# Designing a nanobody against a MIP18 family-like protein

The target is a MIP18 family-like domain-containing protein from the Methanomada group.

Target sequence: MSEELALAVKDAVSVVNDPHMGVSIVDMGIVQSIAIEGSTAELVIKPTNPGCMSVTRIAAQAKAEALKVEGIDKVKIIIEGHVMADSLNEMLNRD

Starting nanobody, numbered sequentially along the chain: EVQLVESGGGLVQPGGSLTLSCAASGSTSSILTMAWYRQAPGKKRELVAEIDFLGLTDYMDSVKGRFTISRDNAKNSVYLQMNSLRAEDTAVYYCAALAQIGRGGVAYHWGQGTLVTVSS

Co-folded model of the target and the binder:
């Protein structure tokens, strides 16, 4: 079952810190959910404010760390709660 | 590959101004953010200013109101306008680009660094 894989992904992305707080994005609750379907991880990322300027780097780094997990071939990023979410989701999920 | 070339460093008196430039070449359409970092002797490299592909900017607290990051997409370049310079701003300044490298991977690419010295 994918529970073990979801925990591995969560651990992997926990190394990404918010640059202003210096705290893991997982500990801050910015990573809202991690869902596994087959070898695809879907990360829902909700920044602490809708105009967060660091979200691009945070999401890109989280995607990269999740892809390092054995058993994950693809990561889908879903940005929620940001004024530019549509543009971010388009760019961050390009192959 | 992304390649970064910085310029504009030098010696300036306290209260003075400098403009740093960073020209990107290569696979520039893959760049998600460009940033300036700095490293003073005996200190860790620290983020000074960042601008992403949407034009959103962020600054470290000690430079807000004094430094401005900007981007010229036609030239694939970013600039750091540094005003009201202080001795504490003395450091080697590095341009950095966070770029996608395929299959969701990202990598930082770094310039060579340009020295800024603020001294009377």
């Amino acid at each position: 079952m994918s529970e073990e894989l979801a925990l591995a992904v969560k651990d992997a992305v926990s190394v990404v810190n918010d640059p202003h707080m210096g705290v893991s994005i997982v500990d801050m609750g910015i990573v809202q959910s991690i869902a596994i379907e087959g070898s695809t991880a879907e990360l829902v990322i909700k920044p602490t404010n809708p105009g967060c300027m660091s979200v691009t780097r945070i999401a890109a780094q989280a995607k990269a760390e999740a892809l390092k997990v054995e058993g994950i071939d693809k990561v889908k990023i879903i940005i929620e709660g940001h004024v530019m979410a549509d543009s971010l989701n388009e760019m961050l999920n390009r192959d | 590959e992304v390649q970064l070339v910085e310029s504009g460093g030098g010696l300036v008196q306290p209260g003075g101004s400098l403009t740093l430039s960073c020209a990107a070449s290569g696979s520039t359409s893959s760049i998600l953010t460009m940033a300036w970092y700095r490293q003073a002797p005996g200190k860790k490299r620290e983020l000074v200013a960042e601008i992403d592909f949407l034009g959103l900017t962020d600054y470290m607290d000690s430079v807000k109101g004094r430094f401005t990051i900007s981007r010229d997409n036609a030239k694939n370049s970013v600039y750091l306008q540094m005003n009201s310079l202080r001795a504490e701003d003395t450091a080697v300044y590095y341009c950095a680009a966070l770029a996608q490298i395929g299959r969701g991977g990202v990598a930082y690419h770094w310039g060579q660094g340009t020295l800024v010295t603020v001294s009377s």

All structures and binding changes here are computed predictions, not measurements.

## CDR1 and CDR3 against the target's helices

Binder Thr33 rests against target Thr56, while binder Gly104 grazes target Ala60, Lys63, Ala64 and Leu67. What happens on swapping Thr33 to Arg and Gly104 to Asn?

Prediction: A large predicted loss. The mutant cannot be placed reliably on the target. Arginine may crowd a spot sized for threonine, but either swap could be responsible.

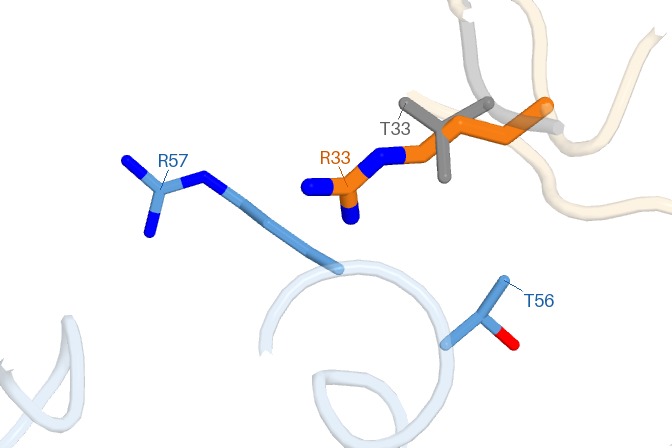
Binder Thr33 to Arg beside target Thr56 and Arg57, with the old side chain gray, the new one orange and target residues blue. In every panel, a dashed line is a polar contact in that particular model; only those that persist from model to model count as bonds in the text.

Binder Leu98 lies against target Arg57, and binder Gln100 brushes target Met91 and Arg94. How does a mutant with Leu98 to Tyr and Gln100 to Asn fare?

Prediction: It is inferior to the baseline by the score. Its placement is uncertain, so contacts cannot explain the result.

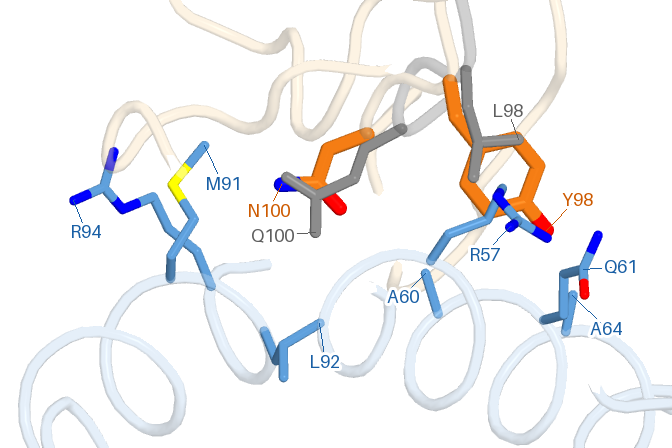
Binder Leu98 to Tyr and Gln100 to Asn, with target Arg57, Ala60, Met91 and Arg94.

Binder Phe53 sits against target Thr56, Leu88 and Met91. What does Phe53 to Trp do?

Prediction: Predicted affinity decreases, and no dependable bound arrangement emerges. The larger indole ring may not fit this mostly nonpolar site.

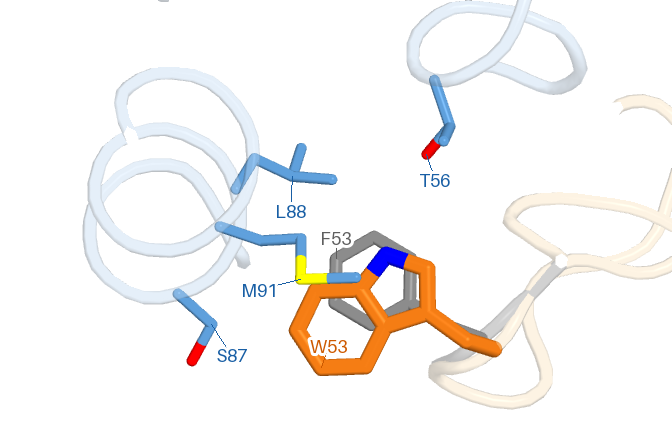
Binder Phe53 to Trp among target Thr56, Ser87, Leu88 and Met91.

Binder Val106 contacts target Ala60, on the helix that binder Gly104 skims. What follows from Gly104 to Leu together with Val106 to Leu?

Prediction: A predicted loss, with no trustworthy structure to inspect. The loop may lie too close to the helix for the added bulk, though the swaps cannot be judged separately.

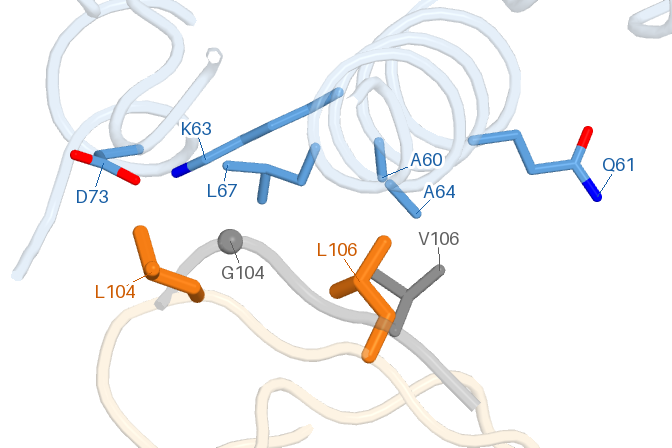
Binder Gly104 to Leu and Val106 to Leu, with target Ala60, Lys63, Ala64 and Leu67.

## CDR2 and the target's C-terminal end

Binder Leu56 leans on target Met53. How does Leu56 to Met compare with the baseline?

Prediction: Predicted affinity increases, and this mutant becomes the baseline. The methionine keeps target Met53 and also reaches target His82, probably because its unbranched chain is longer and more flexible. Elsewhere, binder Thr33 meets target Arg57, binder Val106 meets target Ala64, and binder Gln100 hydrogen-bonds to the backbone of target Met91. Binder Asp58 loses its hydrogen bond to target Ser54.

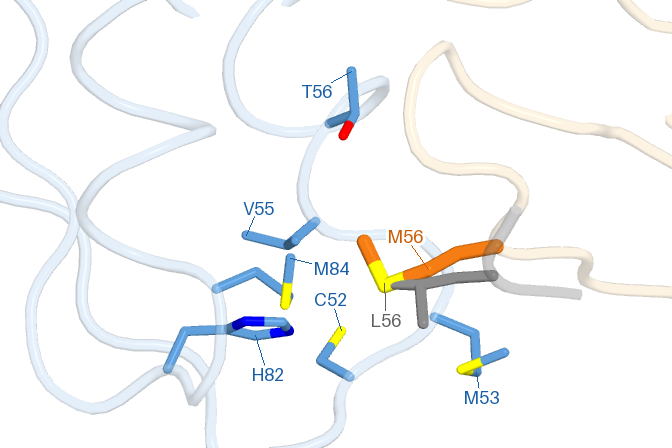
Binder Leu56 to Met near target Met53, His82 and Met84.

Binder Asp52 touches and hydrogen-bonds to target Thr56, and binder Gln100 now bonds to target Met91. What comes of Asp52 to Asn plus Gln100 to Tyr?

Prediction: The pair brings a predicted loss. The asparagine preserves the contacts with target Thr56. The tyrosine hydrogen-bonds to the target backbone from Met91 through Arg94 and lies against Leu92 and Arg94. Binder Asp58 regains target Ser54, but binder Thr33 loses target Thr56 and Arg57. Lost central packing may outweigh new bonds at the edge, although neither swap is tested alone.

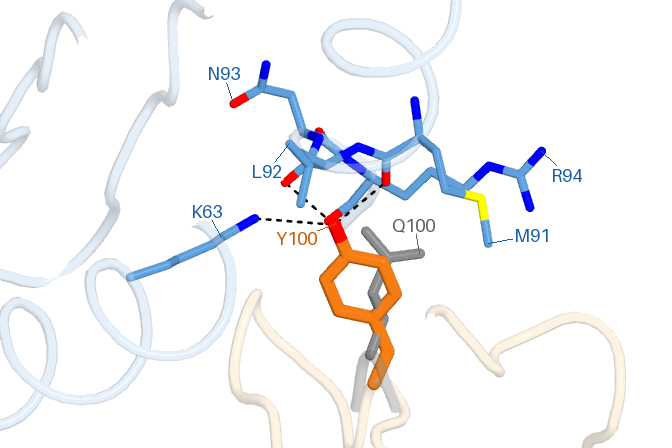
Binder Gln100 to Tyr beside target Met91, Leu92, Asn93 and Arg94.

Binder Phe53 still faces target Thr56, Leu88 and Met91. What is the effect of Phe53 to Tyr?

Prediction: Predicted affinity decreases, although the ring keeps the same partners. Binder Met56 gains target Met84 and binder Asp58 bonds to target Ser54, while binder Thr33 and Val106 lose target Arg57 and Ala64, respectively. Burying a hydroxyl among nonpolar side chains may be costly.

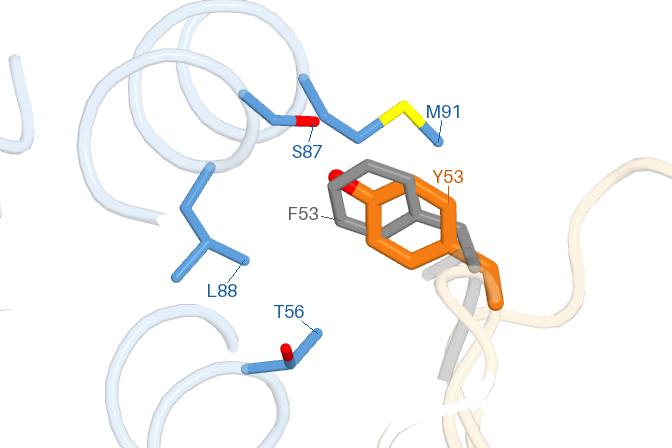
Binder Phe53 to Tyr among target Thr56, Ser87, Leu88 and Met91.

Binder Leu54 covers target Met84, Ser87 and Leu88. What happens with Leu54 to Ser?

Prediction: By the score, this mutant is inferior, and its position on the target is unresolved. Small, polar serine probably cannot replace leucine's hydrophobic cover.

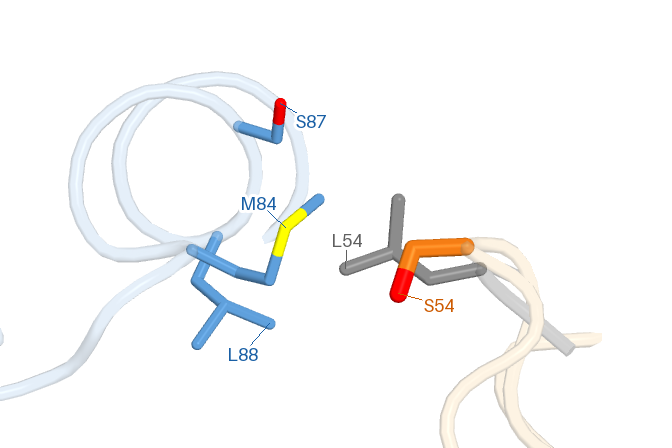
Binder Leu54 to Ser beside target Met84, Ser87 and Leu88.

Binder Thr57 only grazes target Met53, and binder Gln100 bonds to the backbone of target Met91. What do Thr57 to Ile and Gln100 to Leu do together?

Prediction: A predicted gain, and both swaps enter the baseline. The isoleucine still just grazes target Met53, while the leucine gives up the hydrogen bond and lightly touches target Met91 and Arg94. Binder Asp58 and Val106 lose their packing against target Met53 and Ala64, respectively. These contacts do not explain the gain, and neither swap can claim it alone.

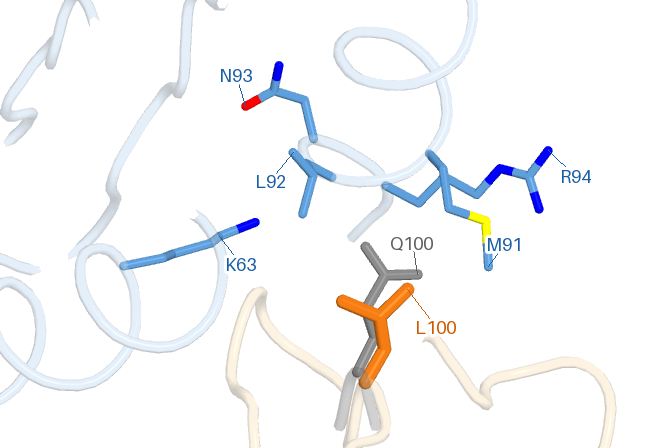
Binder Gln100 to Leu near target Met91, Leu92 and Arg94.

## The flanks of the interface

Binder Gly104 now skims target Lys63, Leu67, Arg94 and Asp95. How does Gly104 to Ala fare?

Prediction: Predicted affinity decreases. Alanine makes the same faint contacts, and binder Asp58 and Val106 pick up target Met53 and Ala60, respectively, so the contacts offer no clear cause. The loop may need a backbone shape that glycine adopts more easily.

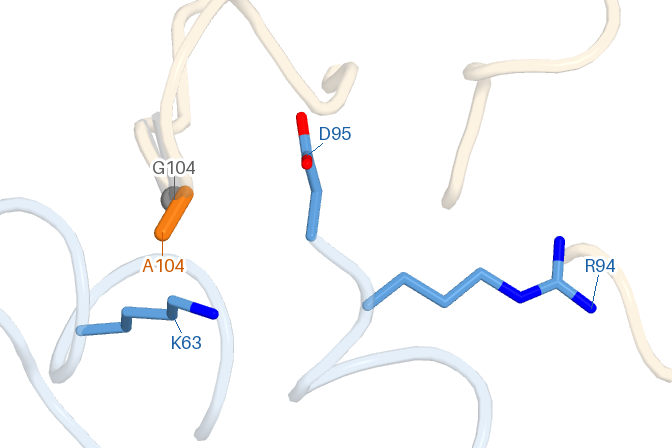
Binder Gly104 to Ala near target Lys63, Arg94 and Asp95.

Binder Met56 spans target Met53 and His82. What follows from Met56 to Trp?

Prediction: The mutant is inferior by the score. Tryptophan keeps those partners and adds target Gly51, Cys52, Val83 and Met84. Binder Leu32 gains target Leu92, but binder Leu54 loses target Ser87. The rigid ring may disturb neighbouring packing, so touching more residues need not mean fitting better.

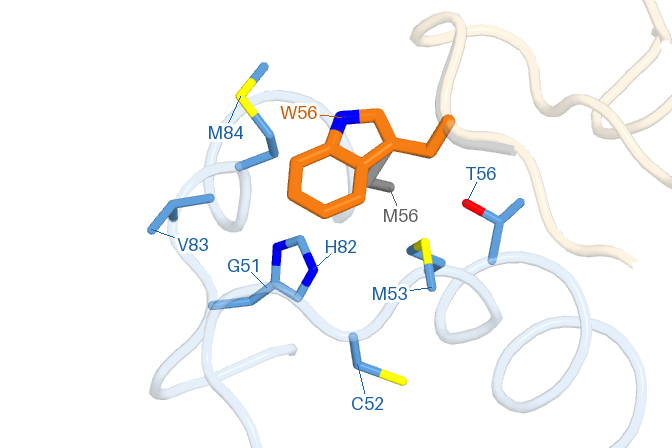
Binder Met56 to Trp with target Gly51, Cys52, Met53, His82, Val83 and Met84.

Binder Leu32 rests on target Met91, and binder Leu100 brushes target Met91 and Arg94. What about Leu32 to Gly with Leu100 to Phe?

Prediction: Predicted affinity decreases sharply, and the complex cannot be modelled with confidence. Removing the leucine side chain at binder position 32 plausibly uncovers target Met91, but the phenylalanine may contribute too.

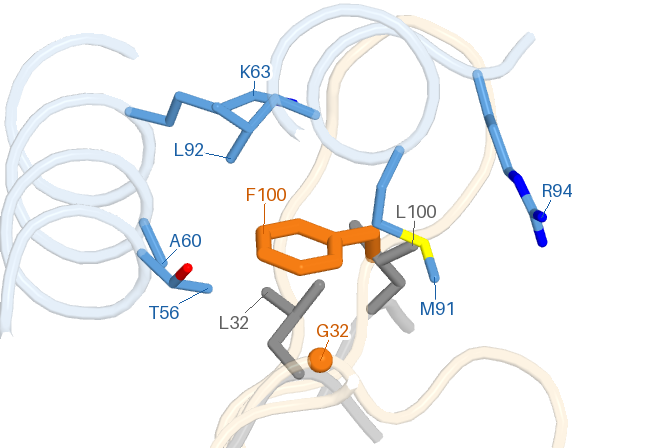
Binder Leu32 to Gly and Leu100 to Phe, with target Met91, Leu92 and Arg94.

Binder Met56 contacts target Met53 and His82, while binder Leu100 sits loosely by target Met91 and Arg94. What results from Met56 to Leu and Leu100 to Glu?

Prediction: A large predicted loss. The glutamate forms a salt bridge with target Arg94, and binder Asp58 and Val106 gain target Met53 and Ala60, respectively, but the leucine no longer reaches target His82. Undoing the earlier methionine swap probably accounts for some of the loss, and the salt bridge may not repay the cost of stripping water from its charges.

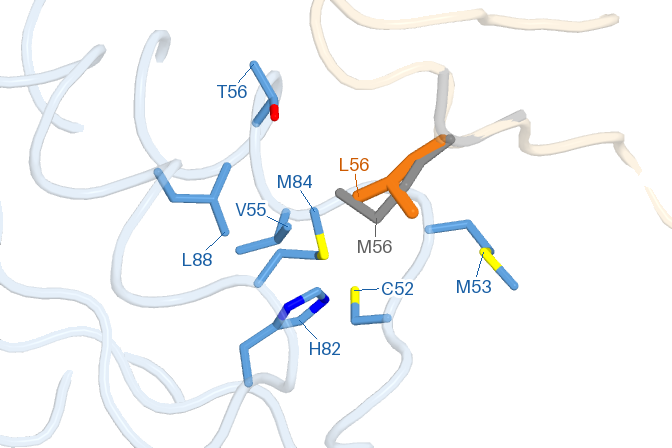
Binder Met56 to Leu near target Met53, His82 and Met84.

Binder Gly104 makes only glancing contact with target Lys63, Leu67, Arg94 and Asp95. What does Gly104 to Tyr do?

Prediction: It is inferior to the baseline by the score. The ring settles against target Leu67 and Lys74, yet this apparently fails to make up for losing glycine's small size or flexibility.

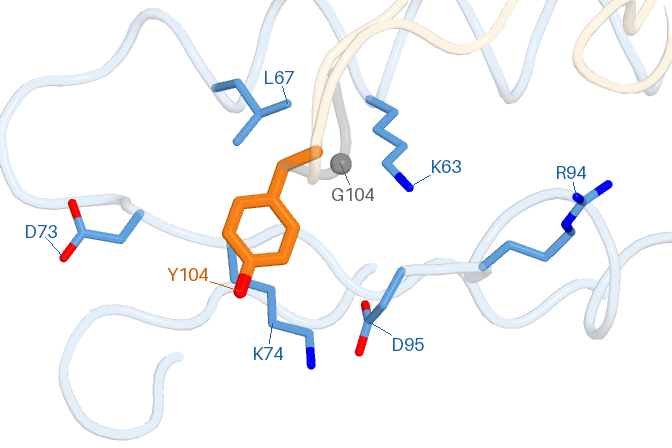
Binder Gly104 to Tyr with target Lys63, Leu67 and Lys74.

## Around target Thr56 and Arg57

Binder Glu50 lies against target Arg57 and forms a salt bridge with it. How does Glu50 to Asp compare?

Prediction: This mutant is superior by the score and becomes the baseline. Aspartate keeps the salt bridge without the packing. Target Arg57 now also contacts binder framework residue Leu47 and forms a salt bridge with binder Asp58, while binder Val106 gains target Ala60. The shorter acid probably leaves the arginine room to settle among these partners.

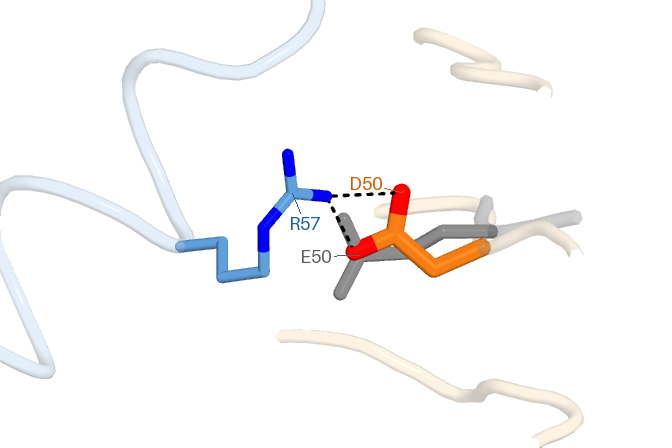
Binder Glu50 to Asp beside target Arg57.

Binder Phe53 remains against target Thr56, Leu88 and Met91. What happens with Phe53 to Leu?

Prediction: Predicted affinity decreases greatly. Of those partners, leucine keeps only Met91. Binder Leu54 also gains target Met91, while binder Thr33 loses target Arg57. Leucine seems too small to span the site that the phenyl ring fills.

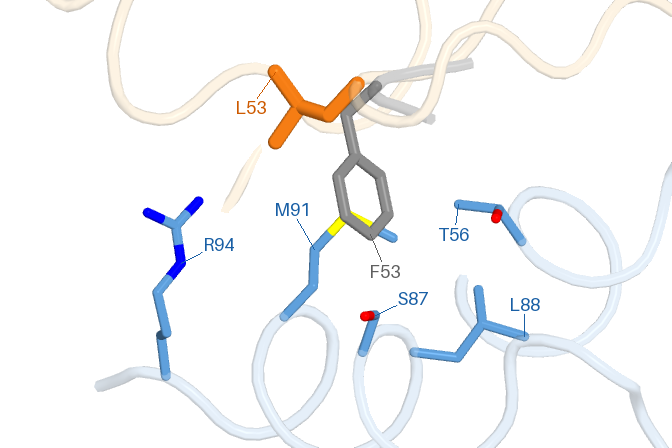
Binder Phe53 to Leu among target Thr56, Leu88 and Met91.

## The whole interface

The best design carries Glu50 to Asp, Leu56 to Met, Thr57 to Ile and Gln100 to Leu. It is far superior to the start by the score, and its interface is predicted with confidence.

Final sequence: EVQLVESGGGLVQPGGSLTLSCAASGSTSSILTMAWYRQAPGKKRELVADIDFLGMIDYMDSVKGRFTISRDNAKNSVYLQMNSLRAEDTAVYYCAALALIGRGGVAYHWGQGTLVTVSS

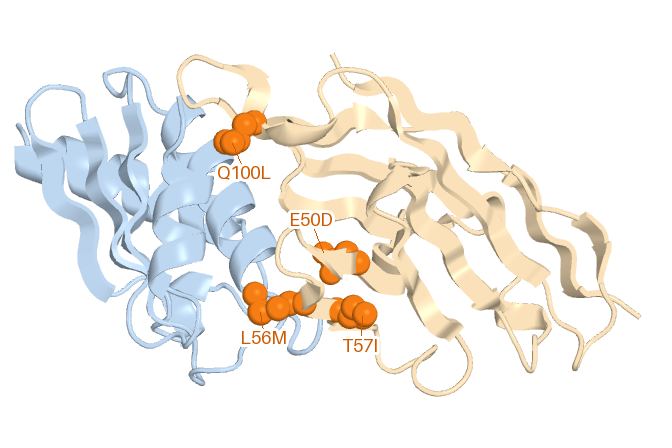
The final complex, with the target pale blue, the binder pale orange and side chains that differ from the start as orange spheres.

The predictions favor closely sized hydrophobic side chains in CDR2: Phe53 against target Thr56, Leu88 and Met91, Leu54 over target Met84, Ser87 and Leu88, and flexible Met56 reaching target Met53 and His82. Binder Leu32 extends this patch to target Met91 and Leu92.

They also favor surrounding target Arg57 with the binder's short acids Asp50 and Asp58, supported by packing from Thr33, Leu47 and Leu98. Binder Asp52 and Asp58 supply hydrogen bonds to target Thr56 and His20, respectively. Glycine is preferred at binder position 104, where its backbone bonds to target Lys63. Binder Ile57 and Leu100 are supported only as a pair.

On the binder, the predictions argue against a larger, smaller or more polar replacement for Phe53, serine at 54, tryptophan at 56 and an added side chain at 104. Extra contacts at the edges do not by themselves bring a predicted gain.